# Mutating an antibody Fv against a molybdopterin synthase sulfur carrier subunit

The surface this antibody covered combined a hydrophobic patch of beta strands, a rim of charged residues, and a C-terminal tail running from a pair of prolines to a pair of glycines. It belonged to the molybdopterin synthase sulfur carrier subunit from Alphaproteobacteria.

Target sequence: MKIFYFSWVREKVGISNEDFSLPQHVTNIEQLAKFLQSKGGGYSDAFADLSVIKAAVNREHVKLDCAISENDEVAFFPPVTGG

Starting Fv: VH: QVQLVQSGAEVKKPGSSVKVSCKASGGSFSDYEYGWVRQAPGQGLEWVGSVHPRYGIPNYARKFQGRVTITADKSSNIAYMELTSLRFEDTAVYYCARAQYLFLKKGKWAMEYLMDVWGQGTTVTVSS VL: QSALTQPPSASGSPGQSVTISCTGTYNDVEIEIVFSWYQQHAGKVPKLMIFEDSKRPSGVPDRFSGSKSGNTASLTVSGLQAEDEADYYCSSEGDGYYGAVFGGGTKLTVL

In silico complex, binder last:
Amino acid sequence: MKIFYFSWVREKVGISNEDFSLPQHVTNIEQLAKFLQSKGGGYSDAFADLSVIKAAVNREHVKLDCAISENDEVAFFPPVTGG
Amino acid sequence: QVQLVQSGAEVKKPGSSVKVSCKASGGSFSDYEYGWVRQAPGQGLEWVGSVHPRYGIPNYARKFQGRVTITADKSSNIAYMELTSLRFEDTAVYYCARAQYLFLKKGKWAMEYLMDVWGQGTTVTVSS
Amino acid sequence: QSALTQPPSASGSPGQSVTISCTGTYNDVEIEIVFSWYQQHAGKVPKLMIFEDSKRPSGVPDRFSGSKSGNTASLTVSGLQAEDEADYYCSSEGDGYYGAVFGGGTKLTVL
């Protein structure tokens, strides 16, 4: 899986993207965000409040309950206008 | 039609604070961000920061971190920018703008921050 | 982008075409760099002219066109008119933070 970070999410995490091995029990965006938050440091800061985090899967804007798999591209970013 | 009307000109002493207001009409206040851009005399545009009224989370340019506070009052449709510890170089026109952070459908990942509606500007003069 | 570089001035005669460049420093093979352009007449408020590299808001004449190659955006003003005399700013998302970065501006003079 490849994960991208934009704007202040990128600044807090400290990198623009990473290759990520998806744990078997992480199956949606919310679970992925909480897993990333648990890494500490900049990740904990970036993912502290999921209500201000938006996501996309394979370049489509999604909700936090969207299912994910190992071959997906995922992005995290601030709230957007119009989707 | 969205319109942004800003508070009047301010003359301030060094070390004081200024609070500029920006009233939005004709649109959905909580669906957009409100950004602040300043322009010193004879200089270019400089982004100061923004707030999203729905989420209440401001963002500040690093240069202004610690001196600026940007807020929004959803009940009155007014955005505010307060700048503290004023210096002579803070003399500028301060614009508010309705801002959008857009996710773009392109061949690569793409996002854009743009400001499509601008207030008339508020002149802040810092003078002793 | 941490910085956007524009020429400080440009000029042309009525009816000519003028192109203003804007070059950023950020480049990523996975992320597309997107530019916008603002026009500001002397003593007036800025106005959005181009977004998403080449799109025009409603009311902007089609003689204003935008393009991009790599990290360099271009604003072309064709059929130059006296009222096009203004300052032009490119803008892009700031590197590693939220919000906009502006170029230094280009003063377009119509002779």

All structures and effects on binding were computed with a model, and none was measured. H: and L: mark the binder's heavy and light chains, while target residues have no prefix. Numbering is sequential along each chain.

At the start, CDR-H3 supplied much of the interface. H:W109 lay across the strands, H:F103 met A56 and R59, and H:Y101 paired with the tail's backbone. Salt bridges joined H:K105 to E60 and H:R62 to E11.

## Trial 1: H:Y101->D

With H:Y101->D, predicted binding was weaker than for the starting design. The tyrosine had rested against S7 and P78 while its backbone hydrogen-bonded to that of T81. The variant could not be placed reliably, so its contacts were unknown. Aspartate plausibly cost ring packing and put a charge beside nonpolar surface.

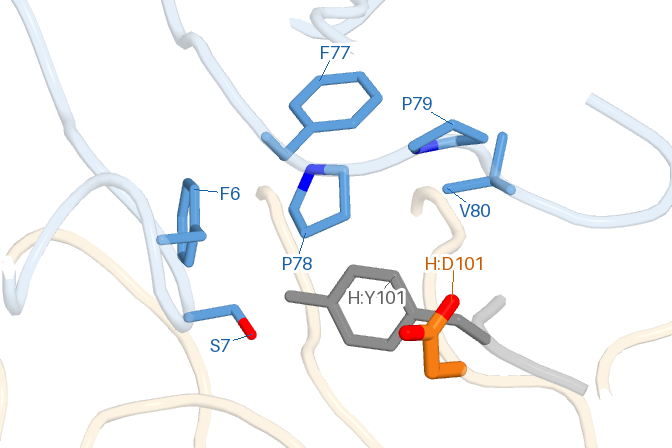
H:Y101->D overlaid on the earlier pose near S7 and P78, with the old side chain gray, the new one orange and target residues blue. These views use one predicted model apiece and draw its polar contacts as dashes; the discussion ignores those that don't recur across predictions.

## Trial 2: H:Y101->S + L:Y97->F

The pair H:Y101->S + L:Y97->F was expected to enhance affinity and became the current lead. Serine gave up S7 and P78 but touched V80, kept the backbone pairing with T81, and added hydrogen bonds to T81 and G82. In CDR-L3, L:Y97 had only grazed S7, W8 and E11, whereas phenylalanine settled against F6. Either the closer hold on the tail or the new aromatic contact could have produced the gain.

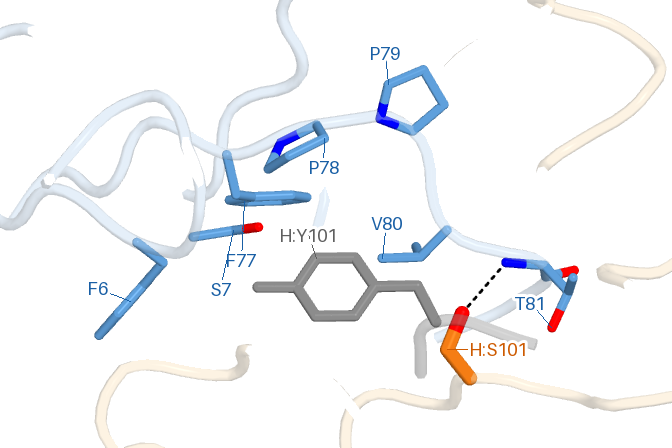
H:Y101->S beside target residues P78, V80 and T81.

## Trial 3: H:F103->Y

Predicted binding was much weaker than the current lead's after H:F103->Y. This CDR-H3 phenylalanine had contacted F77, V80 and G83, and tyrosine kept only F77. Nearby, H:S101 lost V80 and its backbone bond to G82. The added hydroxyl may have been hard to accommodate in these nonpolar surroundings, disturbing the fit of the tail.

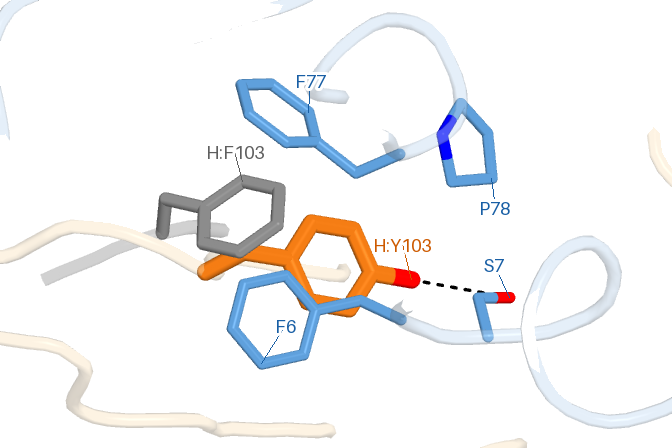
H:F103->Y near F6 and F77, with the old binder superimposed on the new pose.

## Trial 4: H:S101->M + H:L102->T + L:F97->L

Together, H:S101->M + H:L102->T + L:F97->L were expected to reduce affinity sharply. Methionine reached P78 but kept little of serine's hydrogen bonding to the tail. Threonine lost the contact H:L102 had made with G82, and L:L97 no longer reached F6. The binder also shifted, and the salt bridge from H:K105 to E60 broke. No single mutation could be blamed.

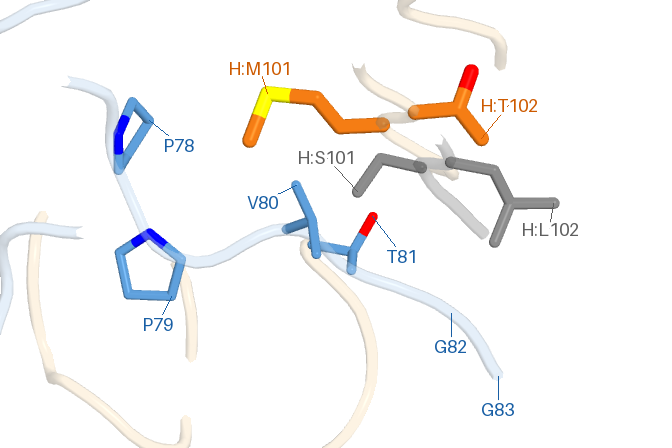
H:S101->M + H:L102->T alongside the target's tail, P78 through G83.

## Trial 5: H:S101->T + H:L102->N + H:F103->A

H:S101->T + H:L102->N + H:F103->A gave far weaker predicted binding than the current lead. Threonine retained a hydrogen bond to T81 but none to G82, and asparagine merely brushed V80. In a shifted pose, alanine touched F6 and F77 but not V80 or G83, and the E60 salt bridge disappeared. Removing adjacent hydrophobic side chains probably loosened the loop's hold on the tail.

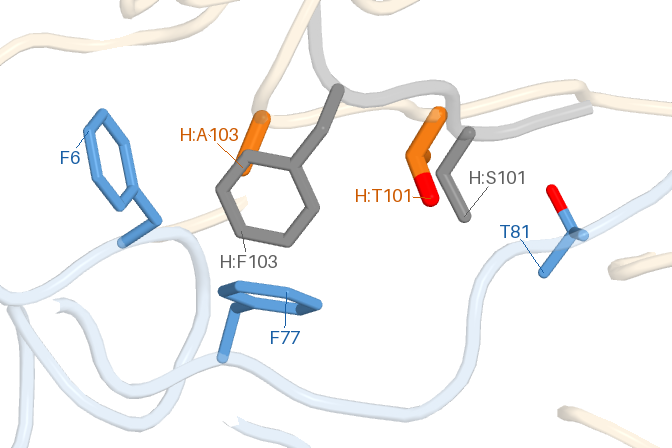
H:S101->T + H:F103->A near F6, F77 and T81, with the old binder placed on the new pose.

## Trial 6: H:Q100->K + H:W109->F + L:I33->E

A large reduction in affinity was expected from H:Q100->K + H:W109->F + L:I33->E. Tryptophan had covered F4, F6, A56, R59 and A75. The smaller phenylalanine kept most of these, losing A56 and picking up E73. Lysine, like the glutamine before it, hardly reached T81, and neither L:I33 nor L:E33 made steady target contact. Reduced coverage of the strands or indirect effects of the new charges may have mattered, but these modest changes did not clearly explain so large a loss.

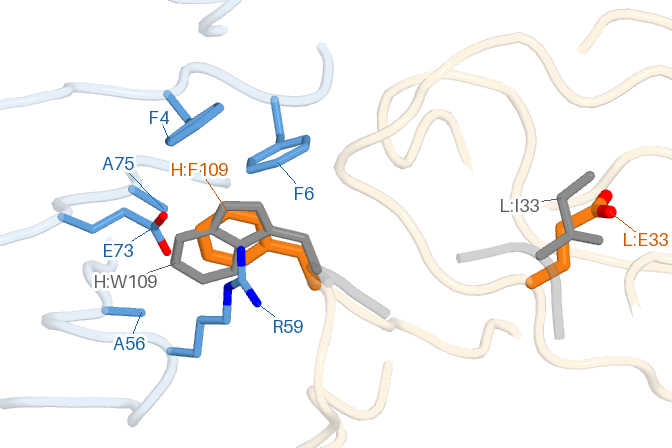
H:W109->F + L:I33->E with target residues F4, F6, A56, R59, E73 and A75.

## Trial 7: H:F103->M

H:F103->M weakened predicted binding relative to the current lead. Methionine stayed against F77 but lost V80 and G83. Since it was also hydrophobic, the result suggested that this position benefited from the flat, rigid shape of a phenyl ring.

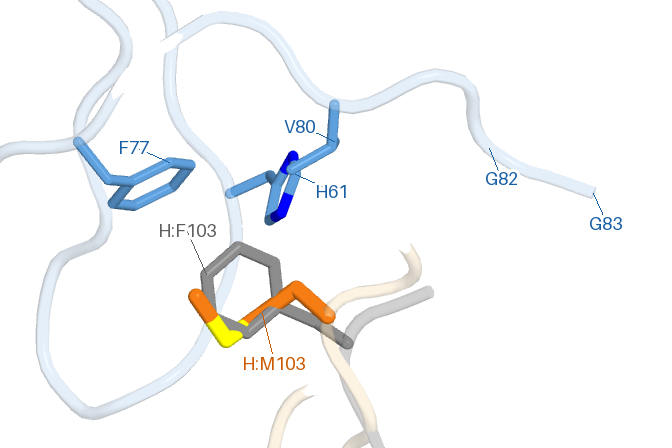
H:F103->M among H61, F77, V80 and G83.

## Trial 8: H:Y55->S + L:F97->Y

Predicted binding became much weaker with H:Y55->S + L:F97->Y. In the current lead, H:Y55 of CDR-H2 lay against P79 and L:F97 against F6. No dependable pose emerged for the variant. Serine presumably sacrificed the packing of an aromatic ring on proline, while the light-chain reversion restored a tyrosine that had made little contact at the start.

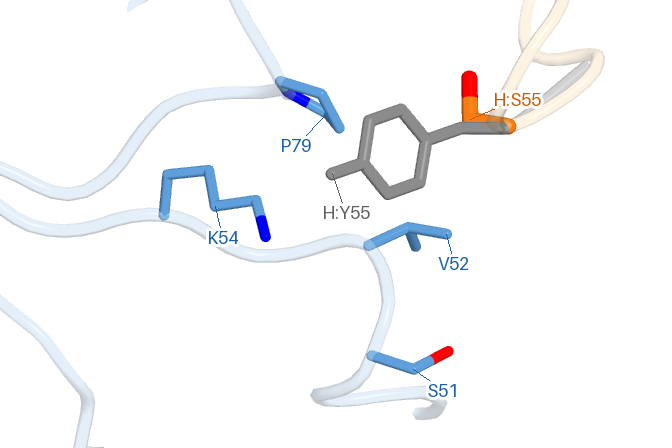
H:Y55->S overlaid on the earlier pose near V52 and P79.

## Trial 9: H:Q100->S + H:F103->K

The combination H:Q100->S + H:F103->K was expected to reduce affinity greatly. Its pose was too uncertain to assign contacts. H:Q100 had only skimmed T81, whereas H:F103 had sat among F77, V80 and G83. A charged lysine in that nonpolar spot seemed the likelier cause, although it was not tried alone.

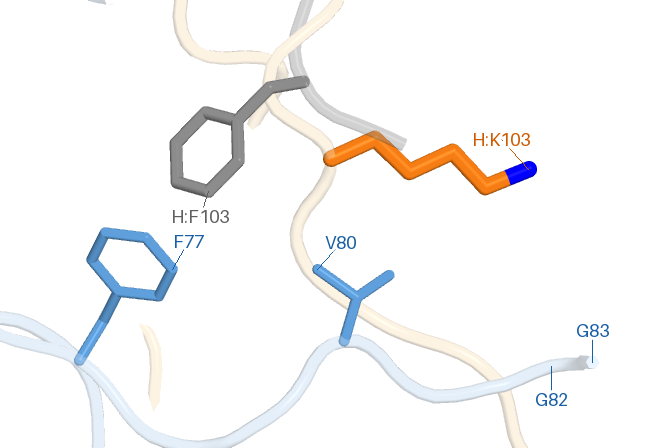
H:F103->K with target residues F77, V80, G82 and G83.

## Trial 10: H:Y55->W

H:Y55->W left predicted binding far weaker than the current lead's. Tryptophan kept the P79 contact and added V52, while H:H52 lost P79 and H:M111 lost V80. The bulkier ring might have displaced its neighbours, but the contacts offered no clear reason for the size of the drop.

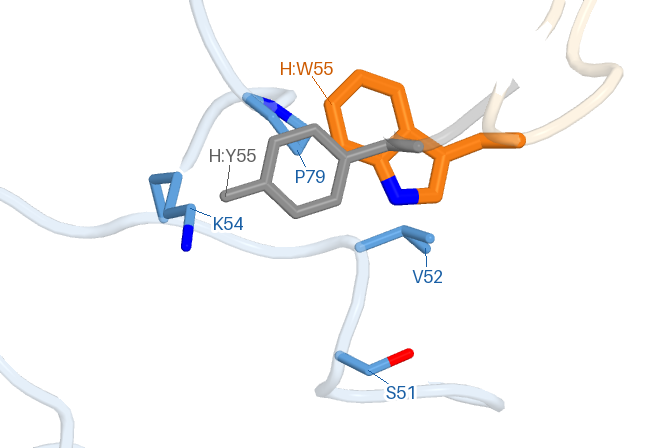
H:Y55->W beside S51, V52, K54 and P79.

## Trial 11: H:F103->V

H:F103->V was expected to reduce affinity. Valine touched F6 and F77 but missed V80 and G83, and H:S101 lost its backbone bond to G82. H:K105 traded its E60 salt bridge for contacts with R59. Like methionine, this short, branched side chain appeared to be an incomplete substitute for the ring.

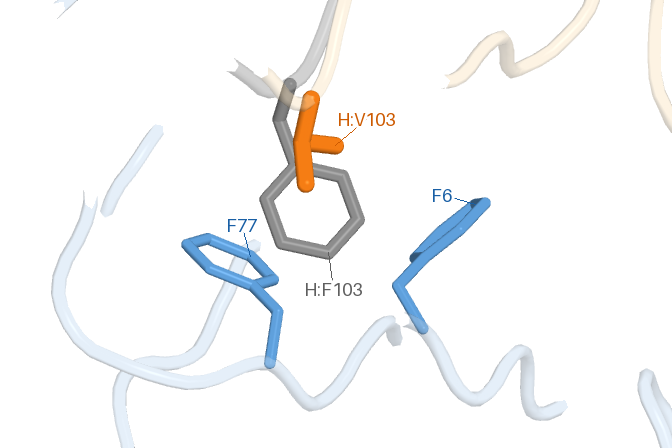
H:F103->V near F6 and F77, with the old binder aligned to the new pose.

## Trial 12: H:S101->F

Predicted binding was stronger with H:S101->F, which joined L:Y97->F in the current lead. Phenylalanine added P78 while keeping V80 and the backbone pairing with T81, though the G82 bond was lost. H:F103 moved off V80 and gained A56 and R59, and H:Y55 regained V52. Packing a ring against proline plausibly outweighed the lost hydrogen bonds, especially as the backbone pairing did not need serine's hydroxyl.

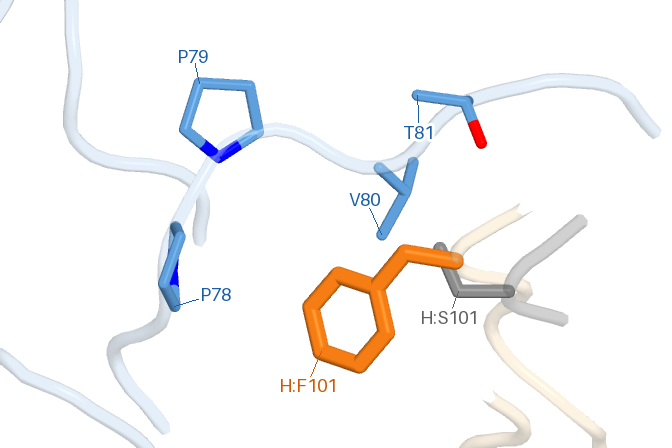
H:S101->F next to P78, P79, V80 and T81.

## Trial 13: H:A99->V + H:L102->A

Against the updated current lead, H:A99->V + H:L102->A gave much weaker predicted binding. Both original CDR-H3 residues had made only glancing contact with T81. H:V99 gained a backbone hydrogen bond to it, while H:A102 made no lasting contact. Farther away, the salt bridges from H:R62 to E11 and from L:E30 to R59 were lost. The mutations may have reshaped the loop and altered how the Fv sat.

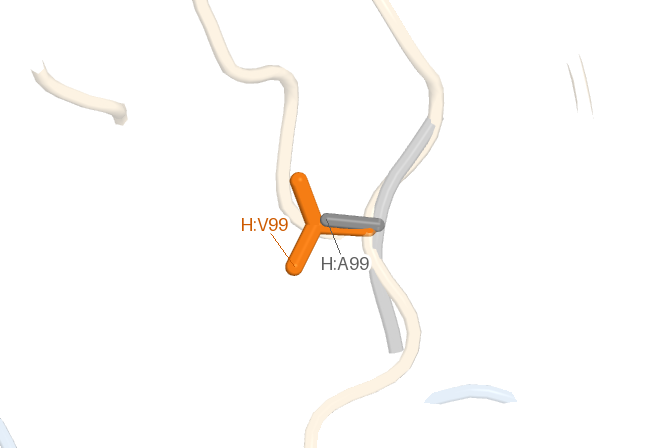
H:A99->V with the old binder superimposed on the new pose and no target residue near enough to draw.

## Trial 14: H:E33->Y + H:G107->P + L:Y26->F

H:E33->Y + H:G107->P + L:Y26->F was expected to enhance affinity, and all three entered the current lead. In CDR-H1, glutamate had scarcely reached P79 and T81, whereas tyrosine lay against P79 and hydrogen-bonded to its backbone. Proline preserved glycine's backbone bond to R59 and may have stiffened CDR-H3, where H:W109 gained V74. Neither L:Y26 nor L:F26 engaged the target steadily. The new tyrosine offered the most visible explanation, but its contribution was not isolated.

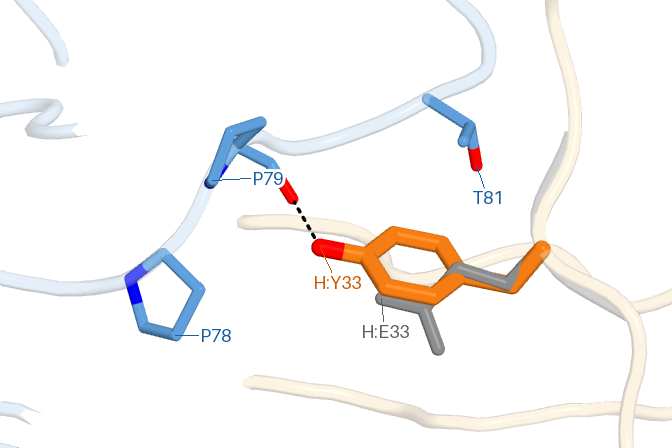
H:E33->Y beside P78, P79 and T81.

## Trial 15: H:I57->V + L:D28->Y + L:F97->V

With H:I57->V + L:D28->Y + L:F97->V, predicted binding was far weaker, and the current lead stayed. The shorter H:V57 kept V52 but lost W8. In CDR-L1, tyrosine replaced aspartate's salt bridge to R10 with a hydrogen bond and packing against R10 and S16. L:V97 lost F6 and only brushed E11, and the salt bridge from L:E30 to R59 also went. The lost hydrophobic contacts and charge pairs probably outweighed the additions.

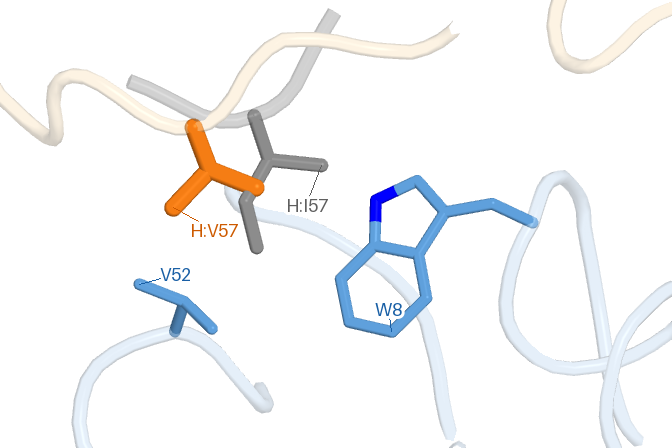
H:I57->V near W8 and V52.

## The resulting design

The best design came from trial 14, with far stronger predicted binding than the start and a confidently modelled interface. It carried H:E33->Y + H:Y101->F + H:G107->P + L:Y26->F + L:Y97->F.

Final Fv: VH: QVQLVQSGAEVKKPGSSVKVSCKASGGSFSDYYYGWVRQAPGQGLEWVGSVHPRYGIPNYARKFQGRVTITADKSSNIAYMELTSLRFEDTAVYYCARAQFLFLKKPKWAMEYLMDVWGQGTTVTVSS VL: QSALTQPPSASGSPGQSVTISCTGTFNDVEIEIVFSWYQQHAGKVPKLMIFEDSKRPSGVPDRFSGSKSGNTASLTVSGLQAEDEADYYCSSEGDGFYGAVFGGGTKLTVL

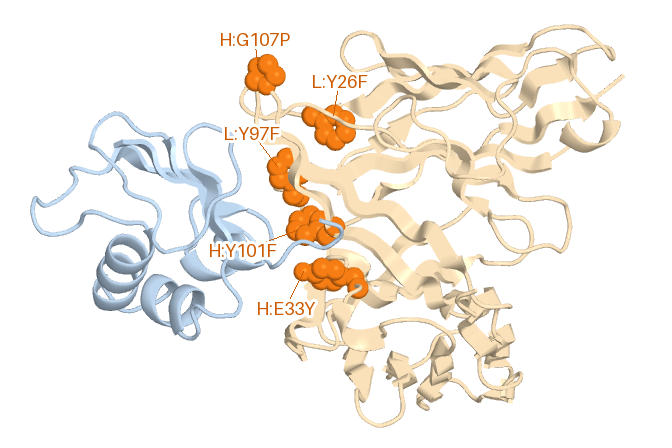
The whole final complex, with the target pale blue, the binder pale orange and side chains that differ from the start as orange spheres.

## What the predictions favored

Along the tail, the predictions favored aromatic rings against the prolines, together with backbone pairing to T81. H:F101 covered P78 and V80, while H:Y33 and H:Y55 met P79. Single mutations supported phenylalanine over serine at H:101 and tyrosine over tryptophan at H:55.

Over the strands, they favored H:F103 against A56 and F77, where phenylalanine beat tyrosine, methionine and valine directly. The broad ring of H:W109 and the contact of L:F97 with F6 also appeared valuable, though that evidence came from combined mutations. At the rim, the preferred design paired H:K105 with E60, H:R62 with E11, L:D28 with R10 and L:E30 with R59.

The predictions argued against aspartate at H:101, added polarity or loss of the ring at H:103, and combinations that shrank interface aromatics or replaced H:L102 with a small or polar residue.